# Designing a minibinder against an archaeal pseudouridine synthase

A tryptophan, with its broad ring and hydrogen-bonding nitrogen, sits among aliphatic side chains and arginines on this target, a pseudouridine synthase from Candidatus Thermoplasmatota (possibly just one domain).

Target: MRRRALRKRDARRILSELRALGVEADCDLLERLETEKYALFLCDGFPIALESEGRVVPTLMAVARFRPRLPRVMVDEGAVPYILNGAKVMGPGIHDVRGEVSEGDLVLVCGPDGRILAVGISNRDREALLSRVKGVAVRNLHHVGDRIWRDFSHVLVRGRGGA

Starting binder: MSEEEKREARYWEEFYKEMERRGLSPRKRTKYLADLFNGLFDDPSFLDKFPTVEKLIEYLEKKEKR

Computed backbone of the complex, before any changes:
Amino acid sequence: MRRRALRKRDARRILSELRALGVEADCDLLERLETEKYALFLCDGFPIALESEGRVVPTLMAVARFRPRLPRVMVDEGAVPYILNGAKVMGPGIHDVRGEVSEGDLVLVCGPDGRILAVGISNRDREALLSRVKGVAVRNLHHVGDRIWRDFSHVLVRGRGGA
Amino acid sequence: MSEEEKREARYWEEFYKEMERRGLSPRKRTKYLADLFNGLFDDPSFLDKFPTVEKLIEYLEKKEKR
């Protein structure tokens, strides 16, 4: 496990990317934490984002605190247990899409009732998602119950960090 | 962290421990985590209703068939 402070330039860049996604954080110290399982950015100790293939991806903890207006891909109820086990979203499993989506966009993966399950990257735009064509539609990067979640879910209690 | 935040961190730890002690399947544990996460997301006072992990799990068990 490695943990180090980012240089001011790198921290400003990461925070700017997060602000563009609707995560408007103000950090005195931004750190990078790397383990065998994941890499995170810590905003004054808060797990604000994960790093995935050079991308800055808000954690579910950041989604709960900052409530960014990310697009939502709603899966059929039958897919929910698989998403919560880290499965990708297959095209035929899509129930609905809310919001504008382009290929490569970050999305929230949700159950049919809007229950948030995961953060992912869409391989498809909105219309292609709704076509439900076979194949991987959304890559599952981080879900409820994964390692990041288990290590950091304690920051979710009662919304105190969000005021 | 404040004292309240420290106690709440212990609450999450106790929640994981209690699910393990009860021998809940991995599927049920993940389902309960999703229910808790979305409960907190929808209602900031959610845990005021469930001041102990035992009360929360009893509630979730009653909702098991969702």

The binder has 66 residues. Its first helix lies along the target's W149 and S153 to R158, while its second spans L60, A64, L84 and I116. Every change is made to the binder, and each variant is compared with the template, the best design so far. All structures and binding outcomes are computed, not measured.

## Variant 1

What follows from changing F to Y at position 37?

Prediction: Computed binding goes up, and this becomes the template. The ring stays against the target's L60, A64, I116, W149 and L156, leaving V144 but gaining a hydrogen bond to the L60 backbone. The added hydroxyl probably anchors it in this largely nonpolar pocket.

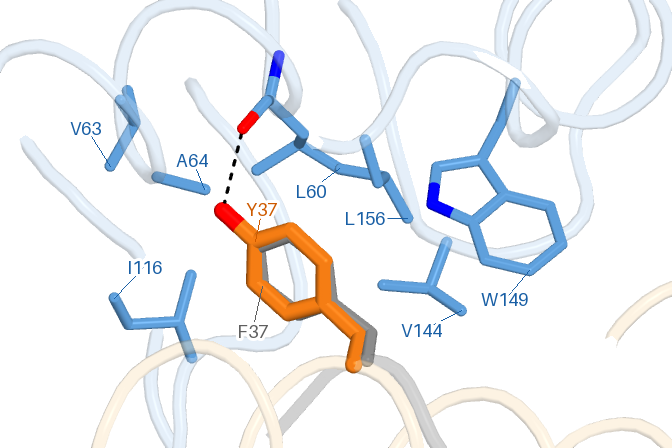
F to Y at position 37 near the target's L60, A64, I116 and W149, with the old side chain gray, the new orange and target residues blue. In every panel, a dashed line is a polar contact in that particular model; the discussion ignores those that don't recur across predictions.

## Variant 2

How does W to F at position 12 affect binding?

Prediction: Computed binding holds about level, so the template stays. The smaller ring gives up the target's W149, L156 and a hydrogen bond to the S153 backbone, lying instead against S153, H154 and V157. New contacts from binder L40 and L47 may compensate.

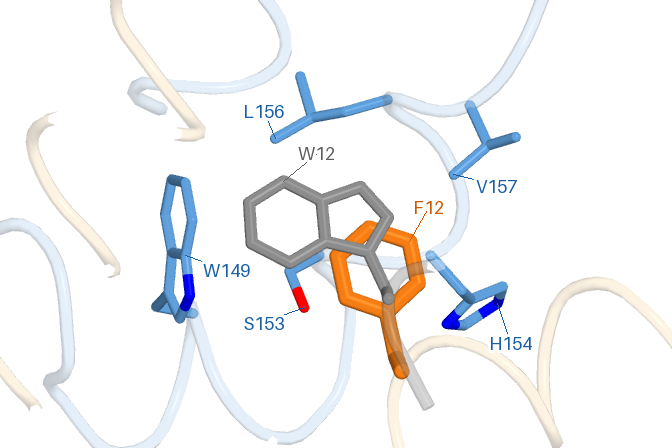
W to F at position 12, with the target's W149, S153, H154, L156 and V157.

## Variant 3

What about P to E at position 26 with L to Q at position 33?

Prediction: Predicted affinity increases greatly, and both changes enter the template. Binder L33 only grazes the target, whereas Q33 rests on and hydrogen-bonds to its W149. Position 26 makes no lasting contact, though replacing proline could affect the second helix. The hydrogen bond is a plausible contributor, but neither change is tested alone.

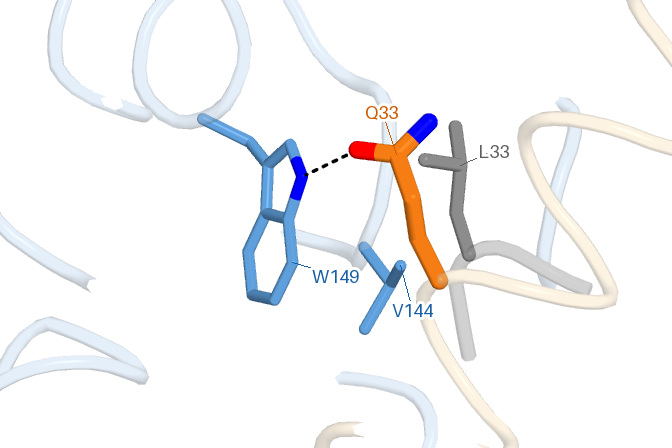
L to Q at position 33, beside the target's V144 and W149.

## Variant 4

What happens with A to F at position 9, Q to K at 33 and A to K at 34?

Prediction: This is expected to be a much weaker binder, and is dropped. No reliable pose emerges. In the template, the small A9 fits against the target's V157 and R158, A34 against V144, and Q33 bonds to W149. Crowding or losing that bond could each be responsible.

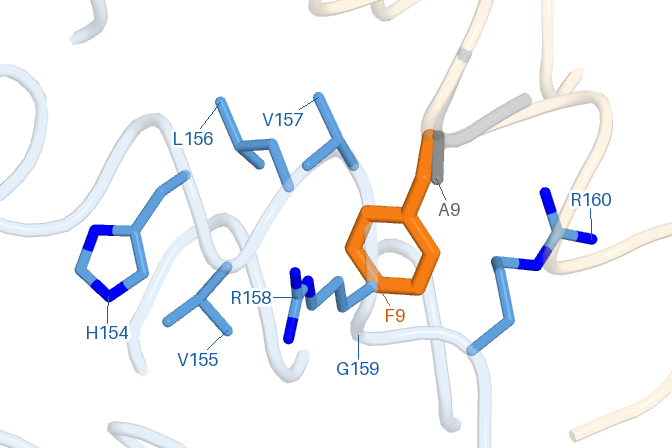
A to F at position 9, with the variant laid onto the earlier pose near the target's H154 to R160.

## Variant 5

Where do E to D at position 8, K to S at 31 and N to A at 38 lead?

Prediction: Computed binding goes down, leaving the template in place. The binder shifts, with D8 against the target's V157 and S31 merely brushing L84 and R115. Alanine cannot keep N38's hydrogen bond to the target's I116 backbone, a likely but unisolated cost.

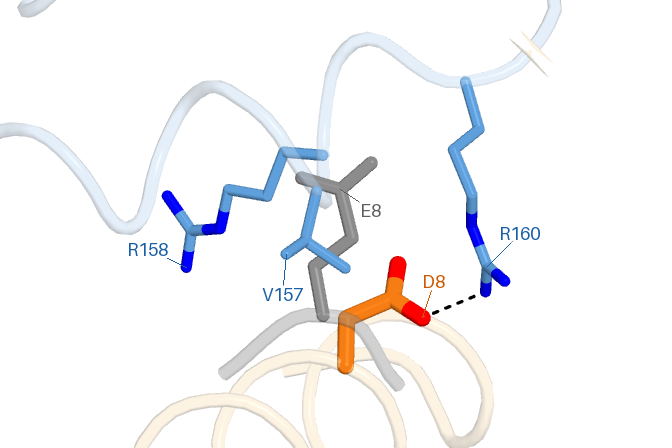
E to D at position 8, with the old binder laid onto the new pose by the target's V157, R158 and R160.

## Variant 6

What does F to I at position 41 do?

Prediction: Predicted affinity is essentially unchanged, and the template stays. Isoleucine loses the target's V63 and I116 but keeps A64 and R67. Its hydrogen bond to R67 comes from the binder's backbone, which may explain why the ring is dispensable.

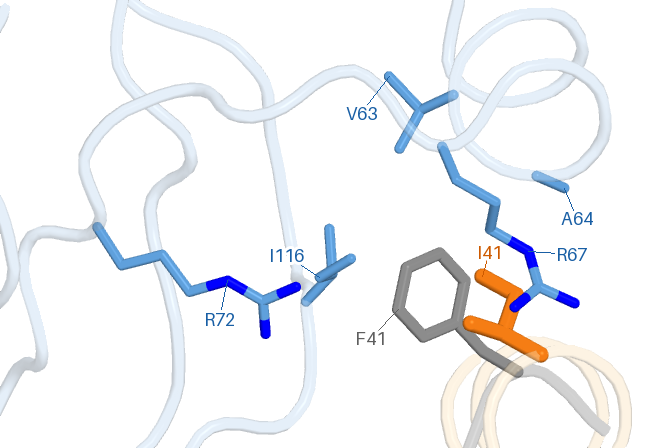
F to I at position 41, among the target's V63, A64, R67 and I116.

## Variant 7

How does the binder respond to T to W at position 30 and N to E at 38?

Prediction: It is predicted to bind far more weakly, so neither change is kept. The complex cannot be placed with confidence. Tryptophan may be too bulky where T30 meets the target's L84 and V144, and glutamate lacks the amide with which N38 can donate a hydrogen bond to the target's backbone.

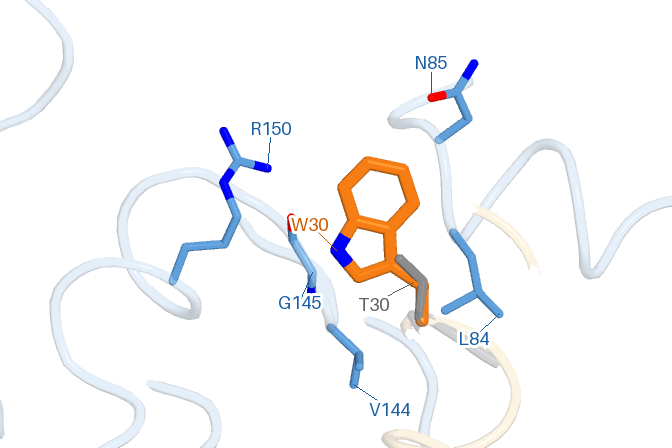
T to W at position 30, with the variant laid onto the earlier pose near the target's L84, V144 and G145.

## Variant 8

What comes of R to K at position 10 and T to I at 30?

Prediction: Predicted affinity decreases, and the template stands. Position 10 has no stable contact before or after, and I30 meets the target's L84 and V144 just as threonine does. Binder W12 even gains contacts with S153 and H154, so the contacts do not explain the decline.

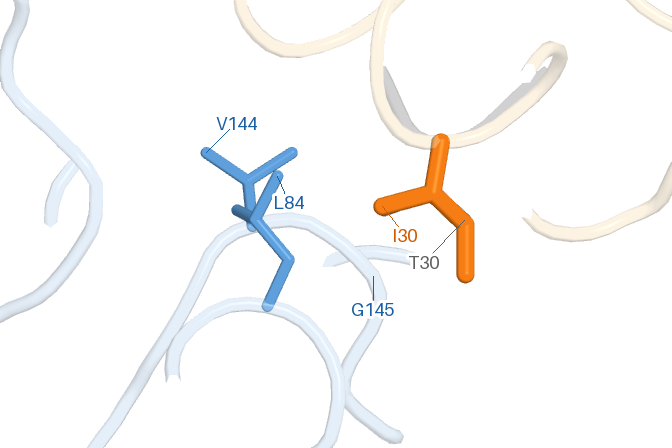
T to I at position 30, next to the target's L84, V144 and G145.

## Variant 9

What is the effect of E to D at position 5 with N to Q at 38?

Prediction: Computed binding goes down sharply, and the variant is discarded. Binder D5 loses a faint contact with the target's R160. Q38 keeps the hydrogen bond to the I116 backbone but no longer nestles against that residue, and the pose moves, separating binder T30 from V144. The longer amide may displace the helix.

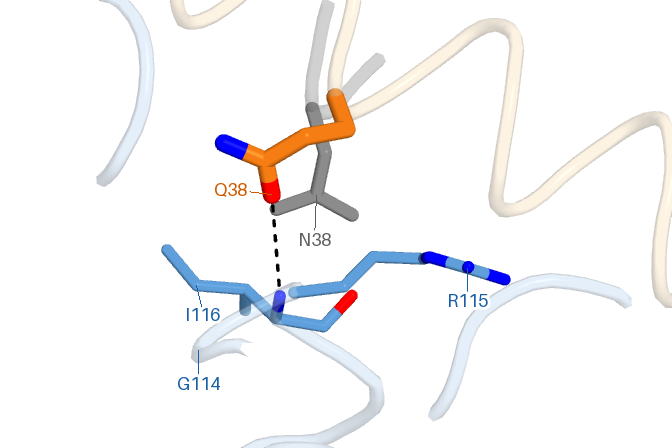
N to Q at position 38, beside the target's G114, R115 and I116.

## Variant 10

How do E to D at position 5, E to V at 8 and F to I at 41 work together?

Prediction: The design is predicted to bind more tightly and becomes the template, with all three changes. D5 now meets the target's positively charged R158, and V8 offers V157 a nonpolar partner where glutamate only skims it. I41 keeps A64 and R67. Since that change is neutral alone, the first helix is the likelier source of the gain.

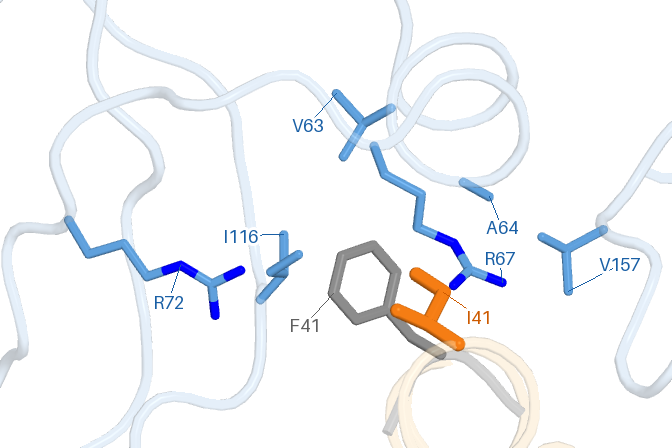
F to I at position 41, with the target's V63, A64, R67, I116 and V157.

## Variant 11

What results from V to I at position 8 and L to H at 40?

Prediction: Predicted affinity decreases steeply, so the template is retained. I8 touches the target's V157 only lightly, and binder Y16 leaves S153. H40 gains contacts with V157 and R158, including a hydrogen bond to the R158 backbone, yet these may come at the expense of the first helix's fit.

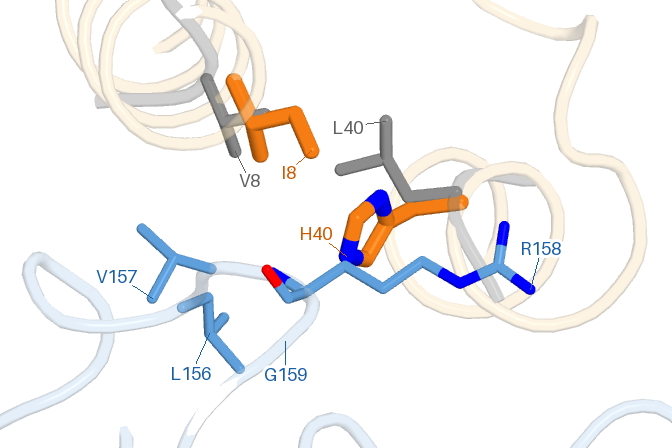
L to H at position 40 and V to I at 8, along the target's L156 to G159.

## Variant 12

What about W to F at position 12, T to I at 30 and K to A at 65?

Prediction: A much weaker binder is expected, and the changes are dropped. F12 trades the target's W149 and L156 for the more polar S153 and H154, I30 loses V144, and binder Y16 leaves S153. Position 65 stays off the interface. Lost nonpolar packing is a reasonable explanation.

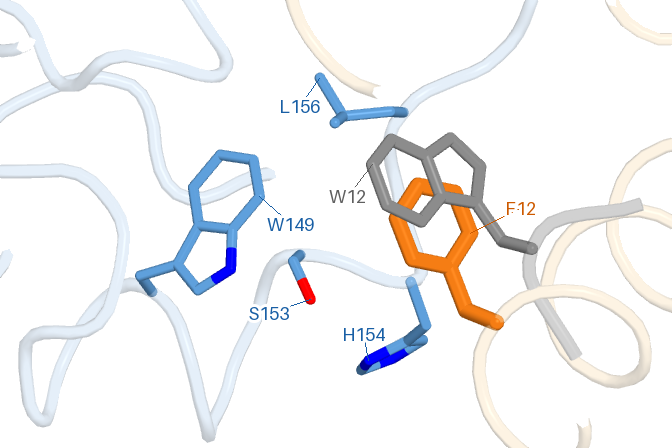
W to F at position 12, near the target's W149, S153, H154 and L156.

## Variant 13

What happens with Q to L at position 33 and L to A at 40?

Prediction: Computed binding goes down substantially, and the template stays. Leucine cannot hydrogen-bond to the target's W149, and A40 loses light contacts with R67 and R158. This agrees with variant 3 in suggesting that Q33 matters, although shrinking L40 may also contribute.

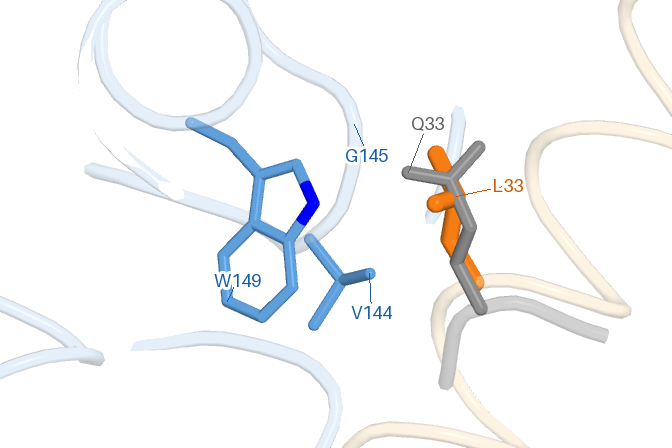
Q to L at position 33, by the target's V144, G145 and W149.

## Variant 14

What does W to F at position 12 do alone on the current template?

Prediction: The variant is predicted to bind much more weakly, so W12 remains. The ring moves from the target's W149 and L156 to S153, H154 and V157. The whole binder shifts, with T30 losing the target's V144 and N38 its packing on I116. The same change is neutral in variant 2, so this template appears to depend more on tryptophan to hold its pose.

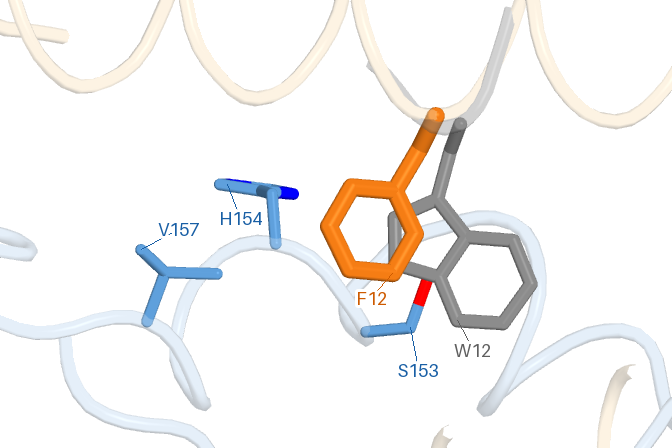
W to F at position 12, with the old binder laid onto the new pose near the target's S153, H154 and V157.

## Variant 15

How do D to E at position 5 and E to D at 64 compare with the template?

Prediction: Computed binding scarcely moves, and neither is adopted. Binder E5 keeps the negative charge but only brushes the target's V157 to G159, while binder position 64 has no lasting target contact.

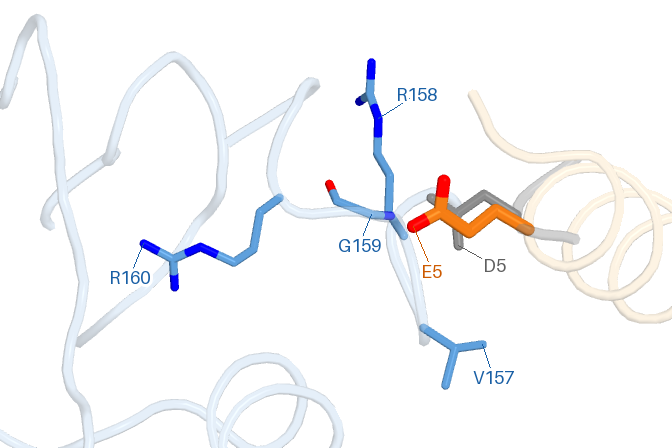
D to E at position 5, alongside the target's V157 to R160.

## Variant 16

And D to E at position 5 by itself?

Prediction: Predicted affinity stays about the same, as does the template. E5 leaves the target's R158, and binder V8 loosens from V157. Neither contact seems essential alone, and aspartate is unlikely to explain variant 10 by itself.

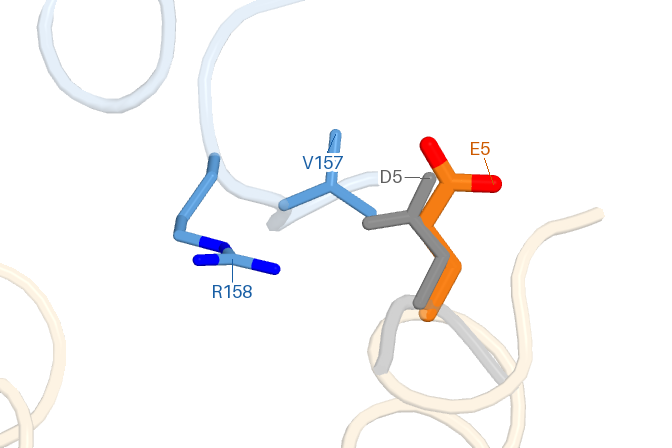
D to E at position 5, with the target's V157 and R158.

## Variant 17

What follows from T to I at position 30 with Y to E at 59?

Prediction: This is expected to be a comparable binder, so the template holds. I30 keeps the target's L84 and V144 and adds G145, while position 59 stays off the interface. Isoleucine can apparently fit here, but no variant containing it improves on threonine.

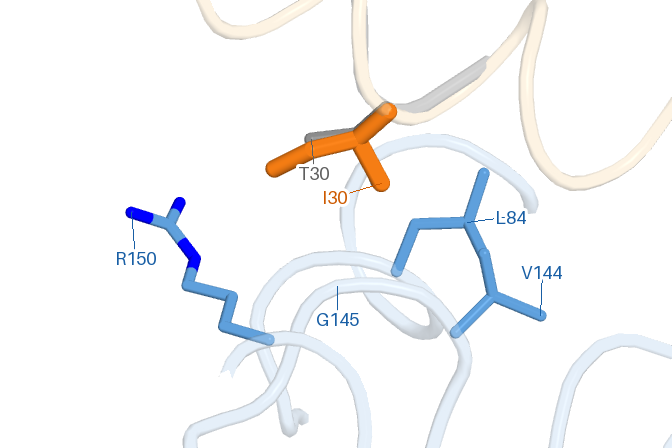
T to I at position 30, among the target's L84, V144, G145 and R150.

## What the target wants

Variant 10 is the best overall, with a confidently modelled interface and far stronger predicted binding than the start. Its new residues are D5, V8, E26, Q33, Y37 and I41.

Final binder: MSEEDKRVARYWEEFYKEMERRGLSERKRTKYQADLYNGLIDDPSFLDKFPTVEKLIEYLEKKEKR

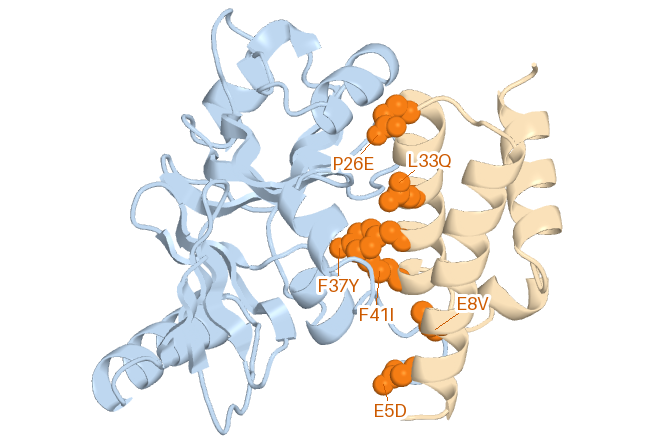
The final complex, with the target pale blue, the binder pale orange and side chains that differ from the start as orange spheres.

The predictions favor a binder that surrounds the target's W149 with tryptophan at position 12, glutamine at 33 and tyrosine at 37, whose hydroxyl reaches the L60 backbone. They also favor the short amide of binder N38 against the target's I116, although it is never changed alone.

Around this center, the preferred design places compact residues at 30 and 34 against the target's V144 and valine at 8 against V157. Binder Y16 hydrogen-bonds to S153 and D35 forms a salt bridge with R115, both untested by substitution. Position 5 accepts either acid, and 41 accepts phenylalanine or isoleucine.

The predictions argue against shrinking W12 in the final design. Less certainly, because these changes come in combinations, they discourage replacing Q33, N38 or L40 and adding large side chains at 9, 30 or 34.